User: The target is a PadR family transcriptional regulator from Vibrio.

Target sequence: MSKQHPVAINTLDQAILTEIEKSPLTGYSLTKILPINTGWAASHQQIYRQCDKLEQRGFIEYREIPNDGKPDAKEYRLTEDGKEVLRELVEEEQFKLETFRNKSTVMLAAGSVSYFVAAIDVLSNAIQTIRTKLEVIECPIQRMNLELELDHKKADLSFADRAKDLLCAK

Starting binder sequence: GLKEQASVVFDQFMELFEFFDAHGLKKELHAADAGASLVATVDENDPEAMKKVISDGRAMIAEYRKKYLGQ

Folding the sequences together gives this model.
């Protein structure tokens, strides 16, 4: 299967297009809303870079927000090509099993009890933080994204507990 | 190096962004967005362009810190 780098749309690009379709947005607005609305993590600098690349590829365009004697901000919107790409994503993207890799399996093989003792503490605190956030989230999509994160951390904690027990029994 | 300096300037724009957003300072918010965009997208293989966006960014950040944060 050939790879088309200039046309390829990665997951961050897909998240950006999805949010811009809802309303025109600046790079700053995207840094605020992408993690909340899509759950997809990216550095703020990468978001600005991907917006620039998507514009160069003709999937989004901007208007300048005039700022009297200061540099203008860019407010992005989808082009017709961008709308078409997003439509294809929604209609044609297929679920694929992804290879899941977890450093904990390597650390179990290495026999590091201390790694798992620390992991239990870190994961327990992260789980509590997520449970607190869930008490106040009202948006169903945002709630589902956070619940997914919670489920992943609970699985990691269960593994760390069992790994510690196994290594300590040896 | 110039890449590390640009990254620091970008982060400083994001800090100012948070302040301007929190205080409803729309014109300043838009200027910080424009500044952040220029620094984030500059051609890292063009040393003169890198030097310019870093210098301009630092001047802008210093001006805003003095005017709005009392620094």
């Amino acid at each position: 299967m050939s790879k088309q780098h200039p046309v390829a749309i990665n997951t961050l690009d897909q998240a950006i297009l999805t949010e811009i379709e809802k309303s025109p947005l600046t790079g700053y607005s995207l840094t605020k809303i992408l993690p909340i609305n899509t759950g997809w993590a990216a550095s703020h600098q990468q978001i600005y870079r991907q917006c620039d690349k998507l514009e160069q590829r003709g999937f989004i365009e901007y208007r300048e927000i005039p700022n009297d004697g200061k540099p203008d901000a860019k407010e992005y919107r989808l082009t017709e090509d961008g709308k078409e790409v997003l439509r294809e994503l929604v209609e044609e993207e297929q679920f694929k099993l992804e290879t899941f890799r977890n450093k904990s399996t390597v650390m179990l093989a290495a026999g590091s009890v201390s790694y798992f003792v620390a992991a239990i503490d870190v994961l327990s605190n992260a789980i509590q933080t997520i449970r607190t956030k869930l008490e106040v989230i009202e948006c169903p999509i945002q709630r589902m994204n956070l619940e997914l994160e919670l489920d992943h951390k609970k699985a990691d904690l269960s593994f760390a507990d069992r790994a510690k027990d196994l290594l300590c029994a040896k | 190096g110039l890449k590390e300096q640009a990254s620091v300037v970008f982060d400083q724009f994001m800090e100012l962004f948070e302040f301007f957003d929190a205080h409803g300072l729309k014109k300043e918010l838009h200027a910080a967005d424009a500044g952040a965009s220029l620094v984030a997208t500059v051609d890292e293989n063009d040393p003169e362009a890198m030097k310019k966006v870093i210098s301009d960014g630092r001047a802008m950040i210093a001006e805003y810190r003095k005017k709005y944060l009392g620094q």

All structures and binding changes here come from computational prediction, not from laboratory measurement.

The first round is Asp33Tyr in the binder's second helix. Asp33 hydrogen-bonds to the target's Tyr28 backbone and to Tyr48, and rests against both tyrosines and Ala73. What happens?

Model: The edit is predicted to be severely damaging, and no reliable bound arrangement emerges. A large ring probably cannot fit this site or reproduce the carboxylate's hydrogen bonds. The starting design remains the running best.

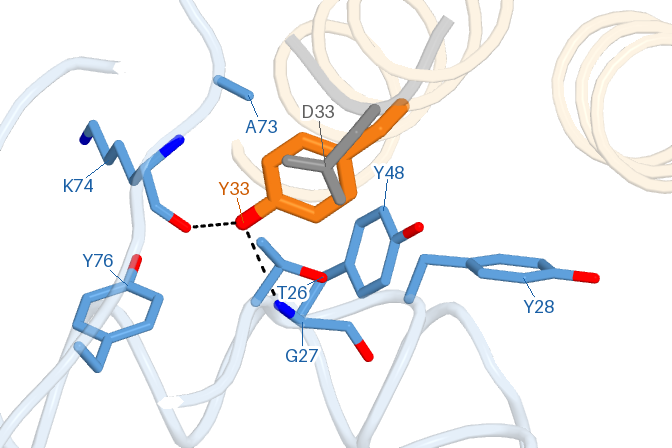
Asp33Tyr near the target's Tyr28, Tyr48 and Ala73, with the old side chain gray, the new one orange and target residues blue. In every panel, a dashed line is a polar contact in that particular model; some don't hold up in repeat predictions, and the text doesn't count them.

User: What about Asp33Gln, which offers those same partners a polar group?

Model: Predicted affinity is lower. Gln33 still touches the target's Tyr28 and Ala73 but loses the hydrogen bonds, and the binder's Met14 trades Tyr48 for Tyr28. The longer, neutral side chain seems poorly placed to accept them.

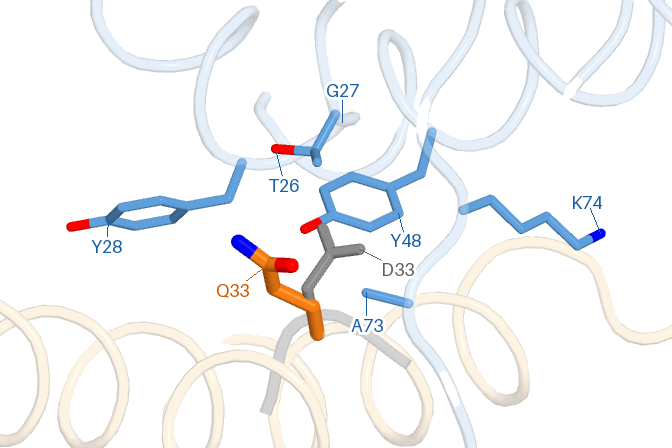
Asp33Gln with the target's Tyr28, Tyr48 and Ala73.

User: Binder Ala36, a turn further along, lies against the target's Tyr48. How does Ala36Pro fare?

Model: It scores far below the running best, with no dependable placement on the target. Proline lacks the amide hydrogen a helix needs, so it may distort this binding surface.

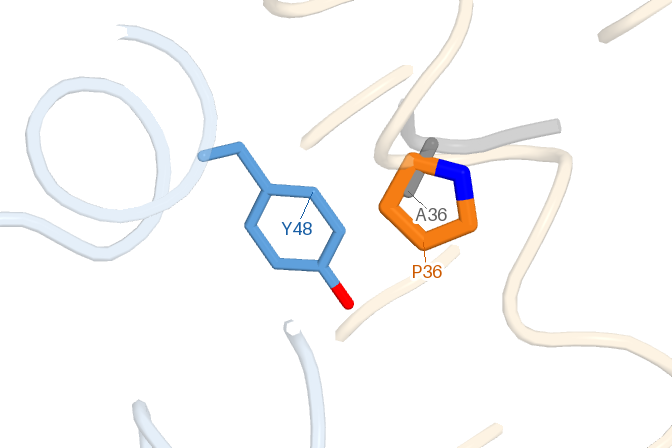
Ala36Pro beside the target's Tyr48.

User: Ala40, on the same binder helix, touches the target's Tyr48 and hydrogen-bonds to Arg49 through its backbone. What does Ala40Tyr do?

Model: It brings a large predicted loss, and the complex is too uncertain to read contacts from. The helix probably runs too close to the target here to admit a ring.

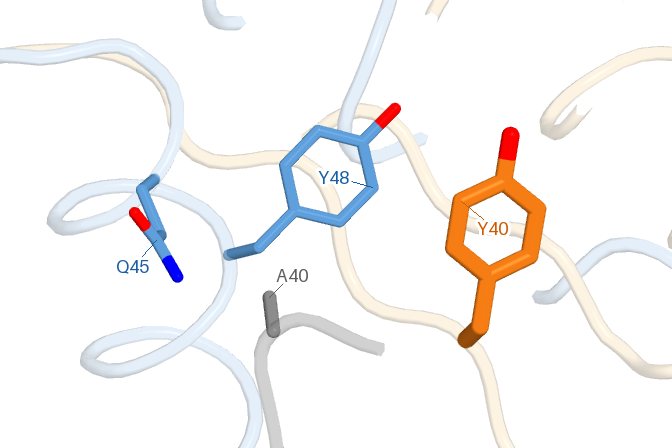
Ala40Tyr laid onto the earlier design's pose, near the target's Gln45 and Tyr48.

User: And Ala40Gly, removing that side chain?

Model: This is predicted to be damaging. Gly40 only grazes the target's Gln45 and Arg49, giving up the Tyr48 contact and the hydrogen bond. Elsewhere, binder Lys27 gains a salt bridge to Asp68, but Ala34 leaves Asp72, Tyr64 leaves Lys70, and binder Lys67 nears that similarly charged lysine. Alanine's methyl likely both fills a small space and steadies the helix.

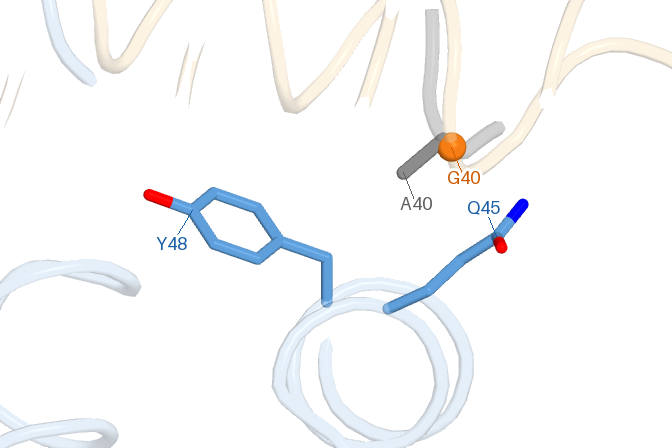
Ala40Gly near the target's Gln45 and Tyr48.

User: Does Ala40Asn, a modest polar side chain facing Tyr48, behave differently?

Model: Predicted affinity is much lower, and the binder finds no convincing position. Taken together, the edits here suggest room for a methyl and little more.

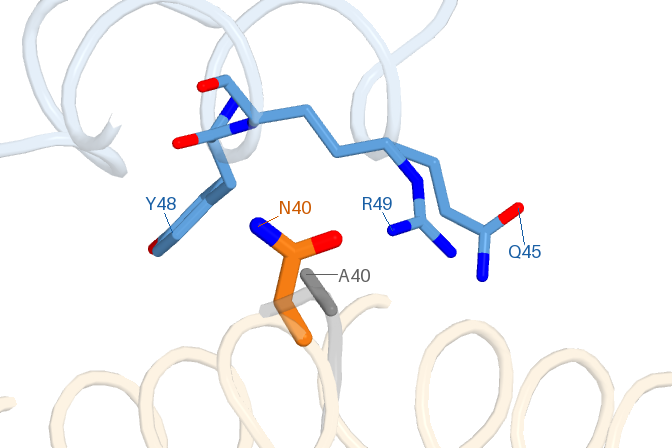
Ala40Asn with the target's Gln45, Tyr48 and Arg49.

User: Binder Ala31, early in the second helix, meets Lys70 in a target loop. What comes of Ala31Asn?

Model: A large predicted loss, without a trustworthy complex. Asparagine may crowd the loop or weaken the helix, which it favors less than alanine does.

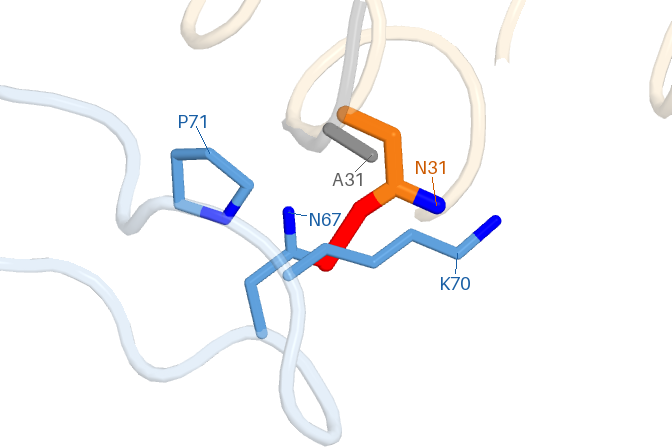
Ala31Asn near the target's Asn67, Lys70 and Pro71.

User: Back at the binder's Asp33 and its hydrogen bonds to Tyr28 and Tyr48, how does Asp33Asn compare?

Model: It scores far below the running best, and its docking is unresolved. Asparagine has almost the same shape, so the negative charge, or having both oxygens available as acceptors, probably matters.

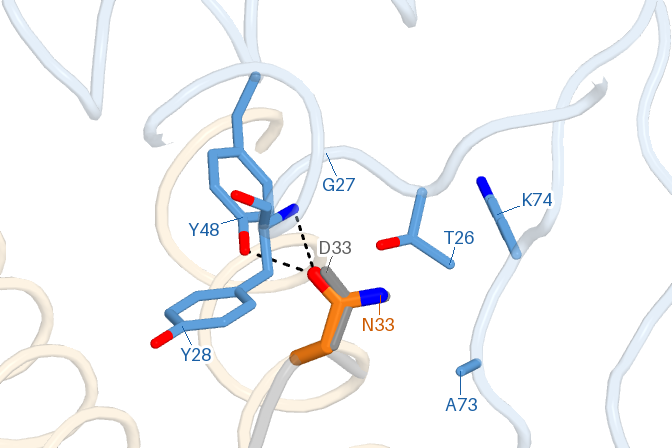
Asp33Asn among the target's Tyr28, Tyr48 and Lys74.

User: Binder Lys27, near the start of that helix, makes a backbone hydrogen bond with the target's Asn67. What about Lys27Ile?

Model: It is predicted to be highly damaging, leaving no credible binding geometry. A backbone bond need not depend on the side chain, so the contacts do not explain this result.

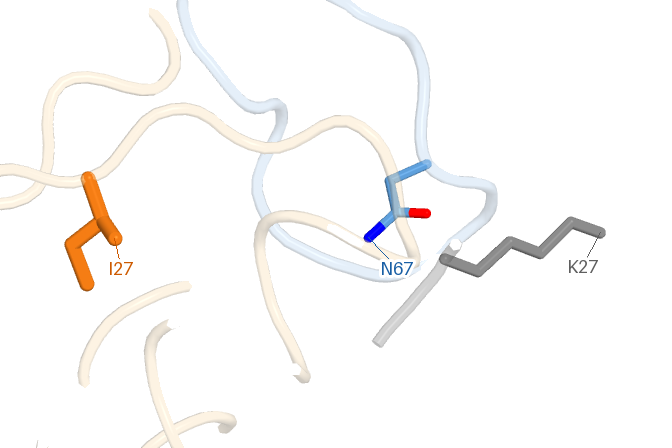
Lys27Ile laid onto the earlier design's pose, beside the target's Asn67.

User: Ala36Ile puts more hydrophobic surface where the binder's alanine meets Tyr48. What is the result?

Model: Predicted affinity falls sharply, and the binder cannot be placed with confidence. Like proline, branched isoleucine is bulkier and less suited to a helix than alanine, and either property could disturb the fit.

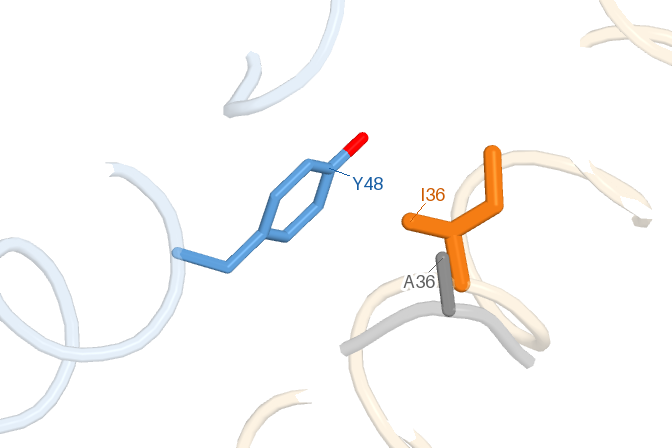
Ala36Ile beside the target's Tyr48.

User: Binder Ala34 sits against the target's loop at Pro71 and Asp72. How does Ala34Gly do?

Model: It is predicted to be advantageous and becomes the running best. Gly34 just brushes Pro71, Asp72 and Ala73, while binder Asp33 gains a hydrogen bond to the target's Lys74 backbone. Removing the methyl may let the helix settle more comfortably against the loop.

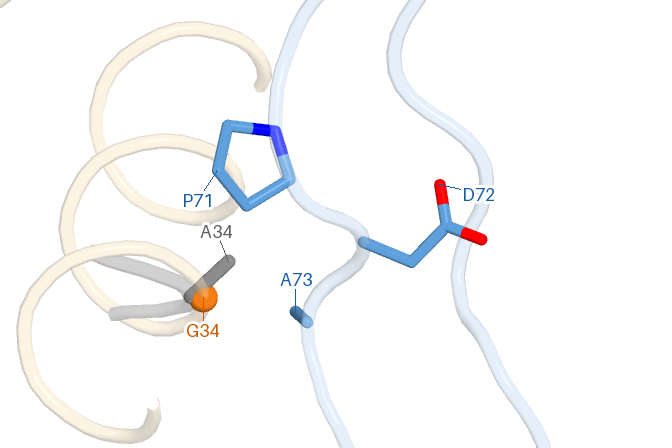
Ala34Gly with the target's Pro71, Asp72 and Ala73.

User: With Gly34 carried forward, the next round is Asp21Phe. Asp21, in the binder's first helix, touches and hydrogen-bonds to the target's Tyr28. What changes?

Model: It scores below the running best. Phe21 keeps contact with Tyr28 but cannot form the hydrogen bond, and the ring apparently does not compensate.

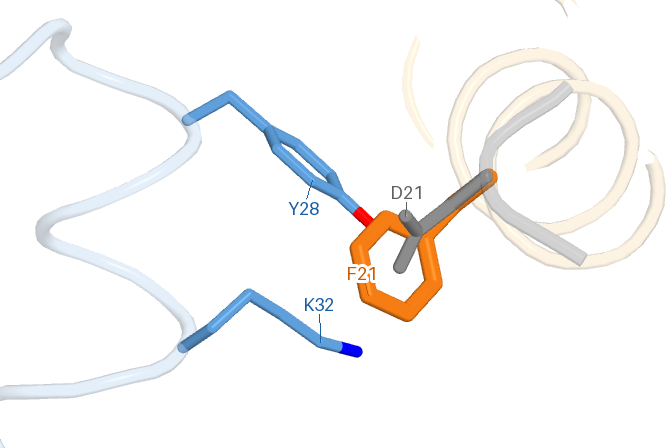
Asp21Phe near the target's Tyr28 and Lys32.

User: Binder Thr41, late in the second helix, contacts the target's Asp52. What does Thr41Trp give?

Model: A large predicted loss. Yet Trp41 hydrogen-bonds to the target's Tyr48 backbone and touches Asp52, Glu55, Tyr62, Lys74 and Tyr76, while binder Ser37 reaches Lys74. These contacts do not account for the loss, though covering charged groups with a bulky ring could be costly.

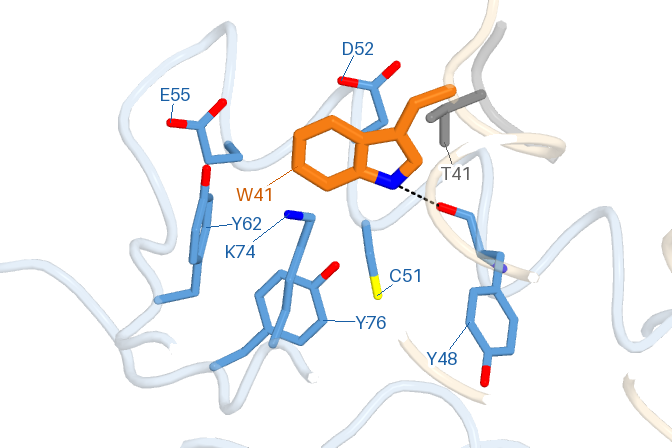
Thr41Trp among the target's Tyr48, Asp52, Glu55, Tyr62, Lys74 and Tyr76.

User: Met14, in the binder's first helix, leans on the target's His44 and Tyr48. How is Met14Phe received?

Model: It is predicted to be tolerated, scoring about the same, and is not kept. Phe14 retains His44 and exchanges Tyr48 for Tyr28 and Thr31. Binder Ser7 gains a backbone hydrogen bond with Gln45, while Asp33 loses its bond to Lys74. The changes may roughly cancel.

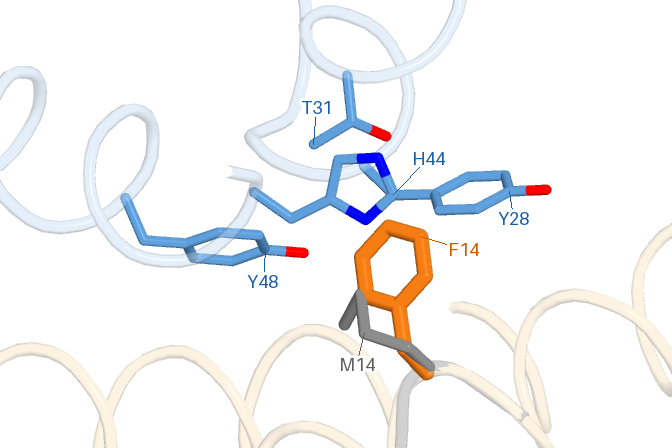
Met14Phe with the target's Tyr28, Thr31, His44 and Tyr48.

User: In the running best, Ser7 on that helix hydrogen-bonds to the target's Gln45. What about Ser7Asp?

Model: Predicted affinity is essentially unchanged, so serine stays. Asp7 also bonds to Gln45, suggesting that either small polar side chain serves.

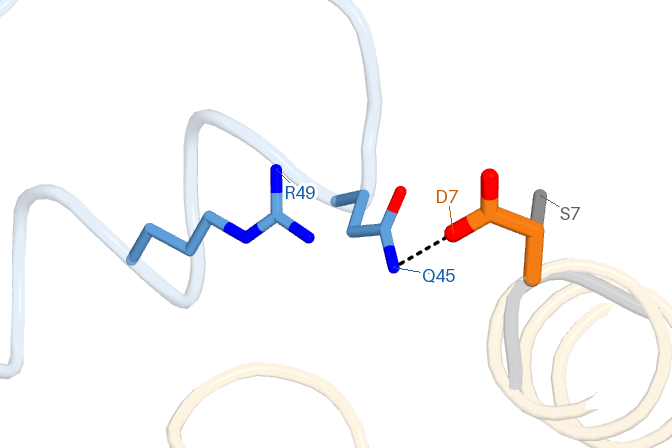
Ser7Asp near the target's Gln45 and Arg49.

User: Binder Asp33 now hydrogen-bonds to the Tyr28 and Lys74 backbones and to Tyr48, touching Tyr48 and Ala73. What does Asp33Leu do?

Model: It is predicted to be severely damaging, with no reliable complex. Leucine is roughly similar in shape but would leave those polar partners unsatisfied. Every replacement tried here points to a need for the short carboxylate.

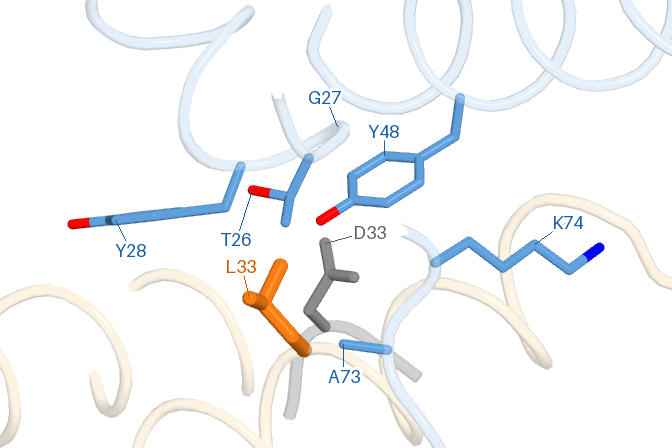
Asp33Leu among the target's Tyr28, Tyr48, Ala73 and Lys74.

User: Phe17, in the binder's first helix, rests on the target's Tyr28. How does Phe17Ala fare?

Model: It gives a predicted gain and becomes the running best. Ala17 still touches Tyr28, although binder Asp33 loses its bond to Lys74, so that bond seems dispensable. The contacts offer no clear reason for the gain; perhaps the ring was crowding Tyr28.

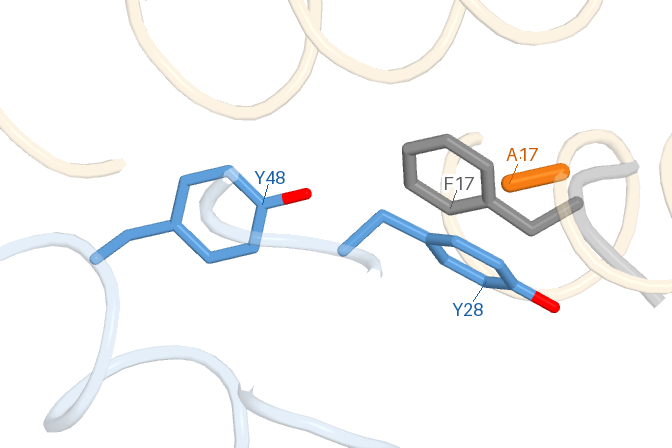
Phe17Ala with the target's Tyr28 and Tyr48.

User: Which design is best overall, and what does this target want from a binder?

Model: The best carries Phe17Ala/Ala34Gly. It scores far above the start, and its predicted interface is confident.

Final binder sequence: GLKEQASVVFDQFMELAEFFDAHGLKKELHAADGGASLVATVDENDPEAMKKVISDGRAMIAEYRKKYLGQ

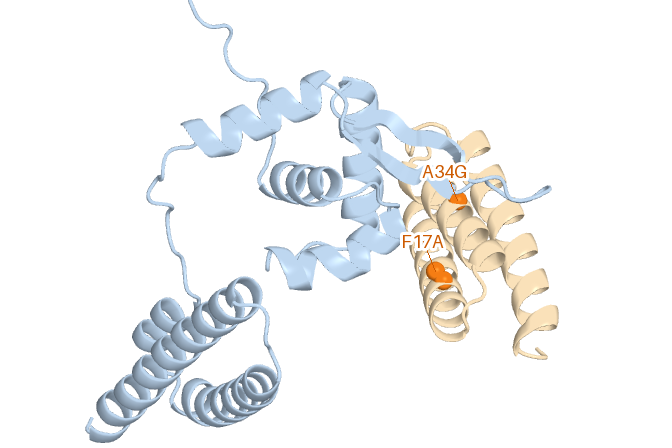
The final complex, with the target pale blue, the binder pale orange and side chains that differ from the start as orange spheres.

The predictions favor a close fit around the target's Tyr28 and Tyr48, anchored by the binder's Asp33 hydrogen-bonding to both. They prefer alanine at binder positions 36 and 40 against Tyr48, alanine at 17 and a hydrogen-bonding aspartate at 21 against Tyr28, and Ala31 and Gly34 by the target's loop. Position 14 accepts methionine or phenylalanine, and position 7 serine or aspartate.

Other modelled contacts were not tested by edits. They include binder Phe10 against His44, Gln45 and Tyr48, and salt bridges from binder Glu18, Glu44 and Glu63 to the target's Lys32, Arg49 and Lys70, respectively.

The predictions argue against replacing Asp33, even with asparagine, against bulkier residues at 31, 36, 40 or 41, and against glycine at 40, phenylalanine at 21 or isoleucine at 27. Both predicted gains come from trimming a side chain, whereas enlarging one never improves the predicted binding.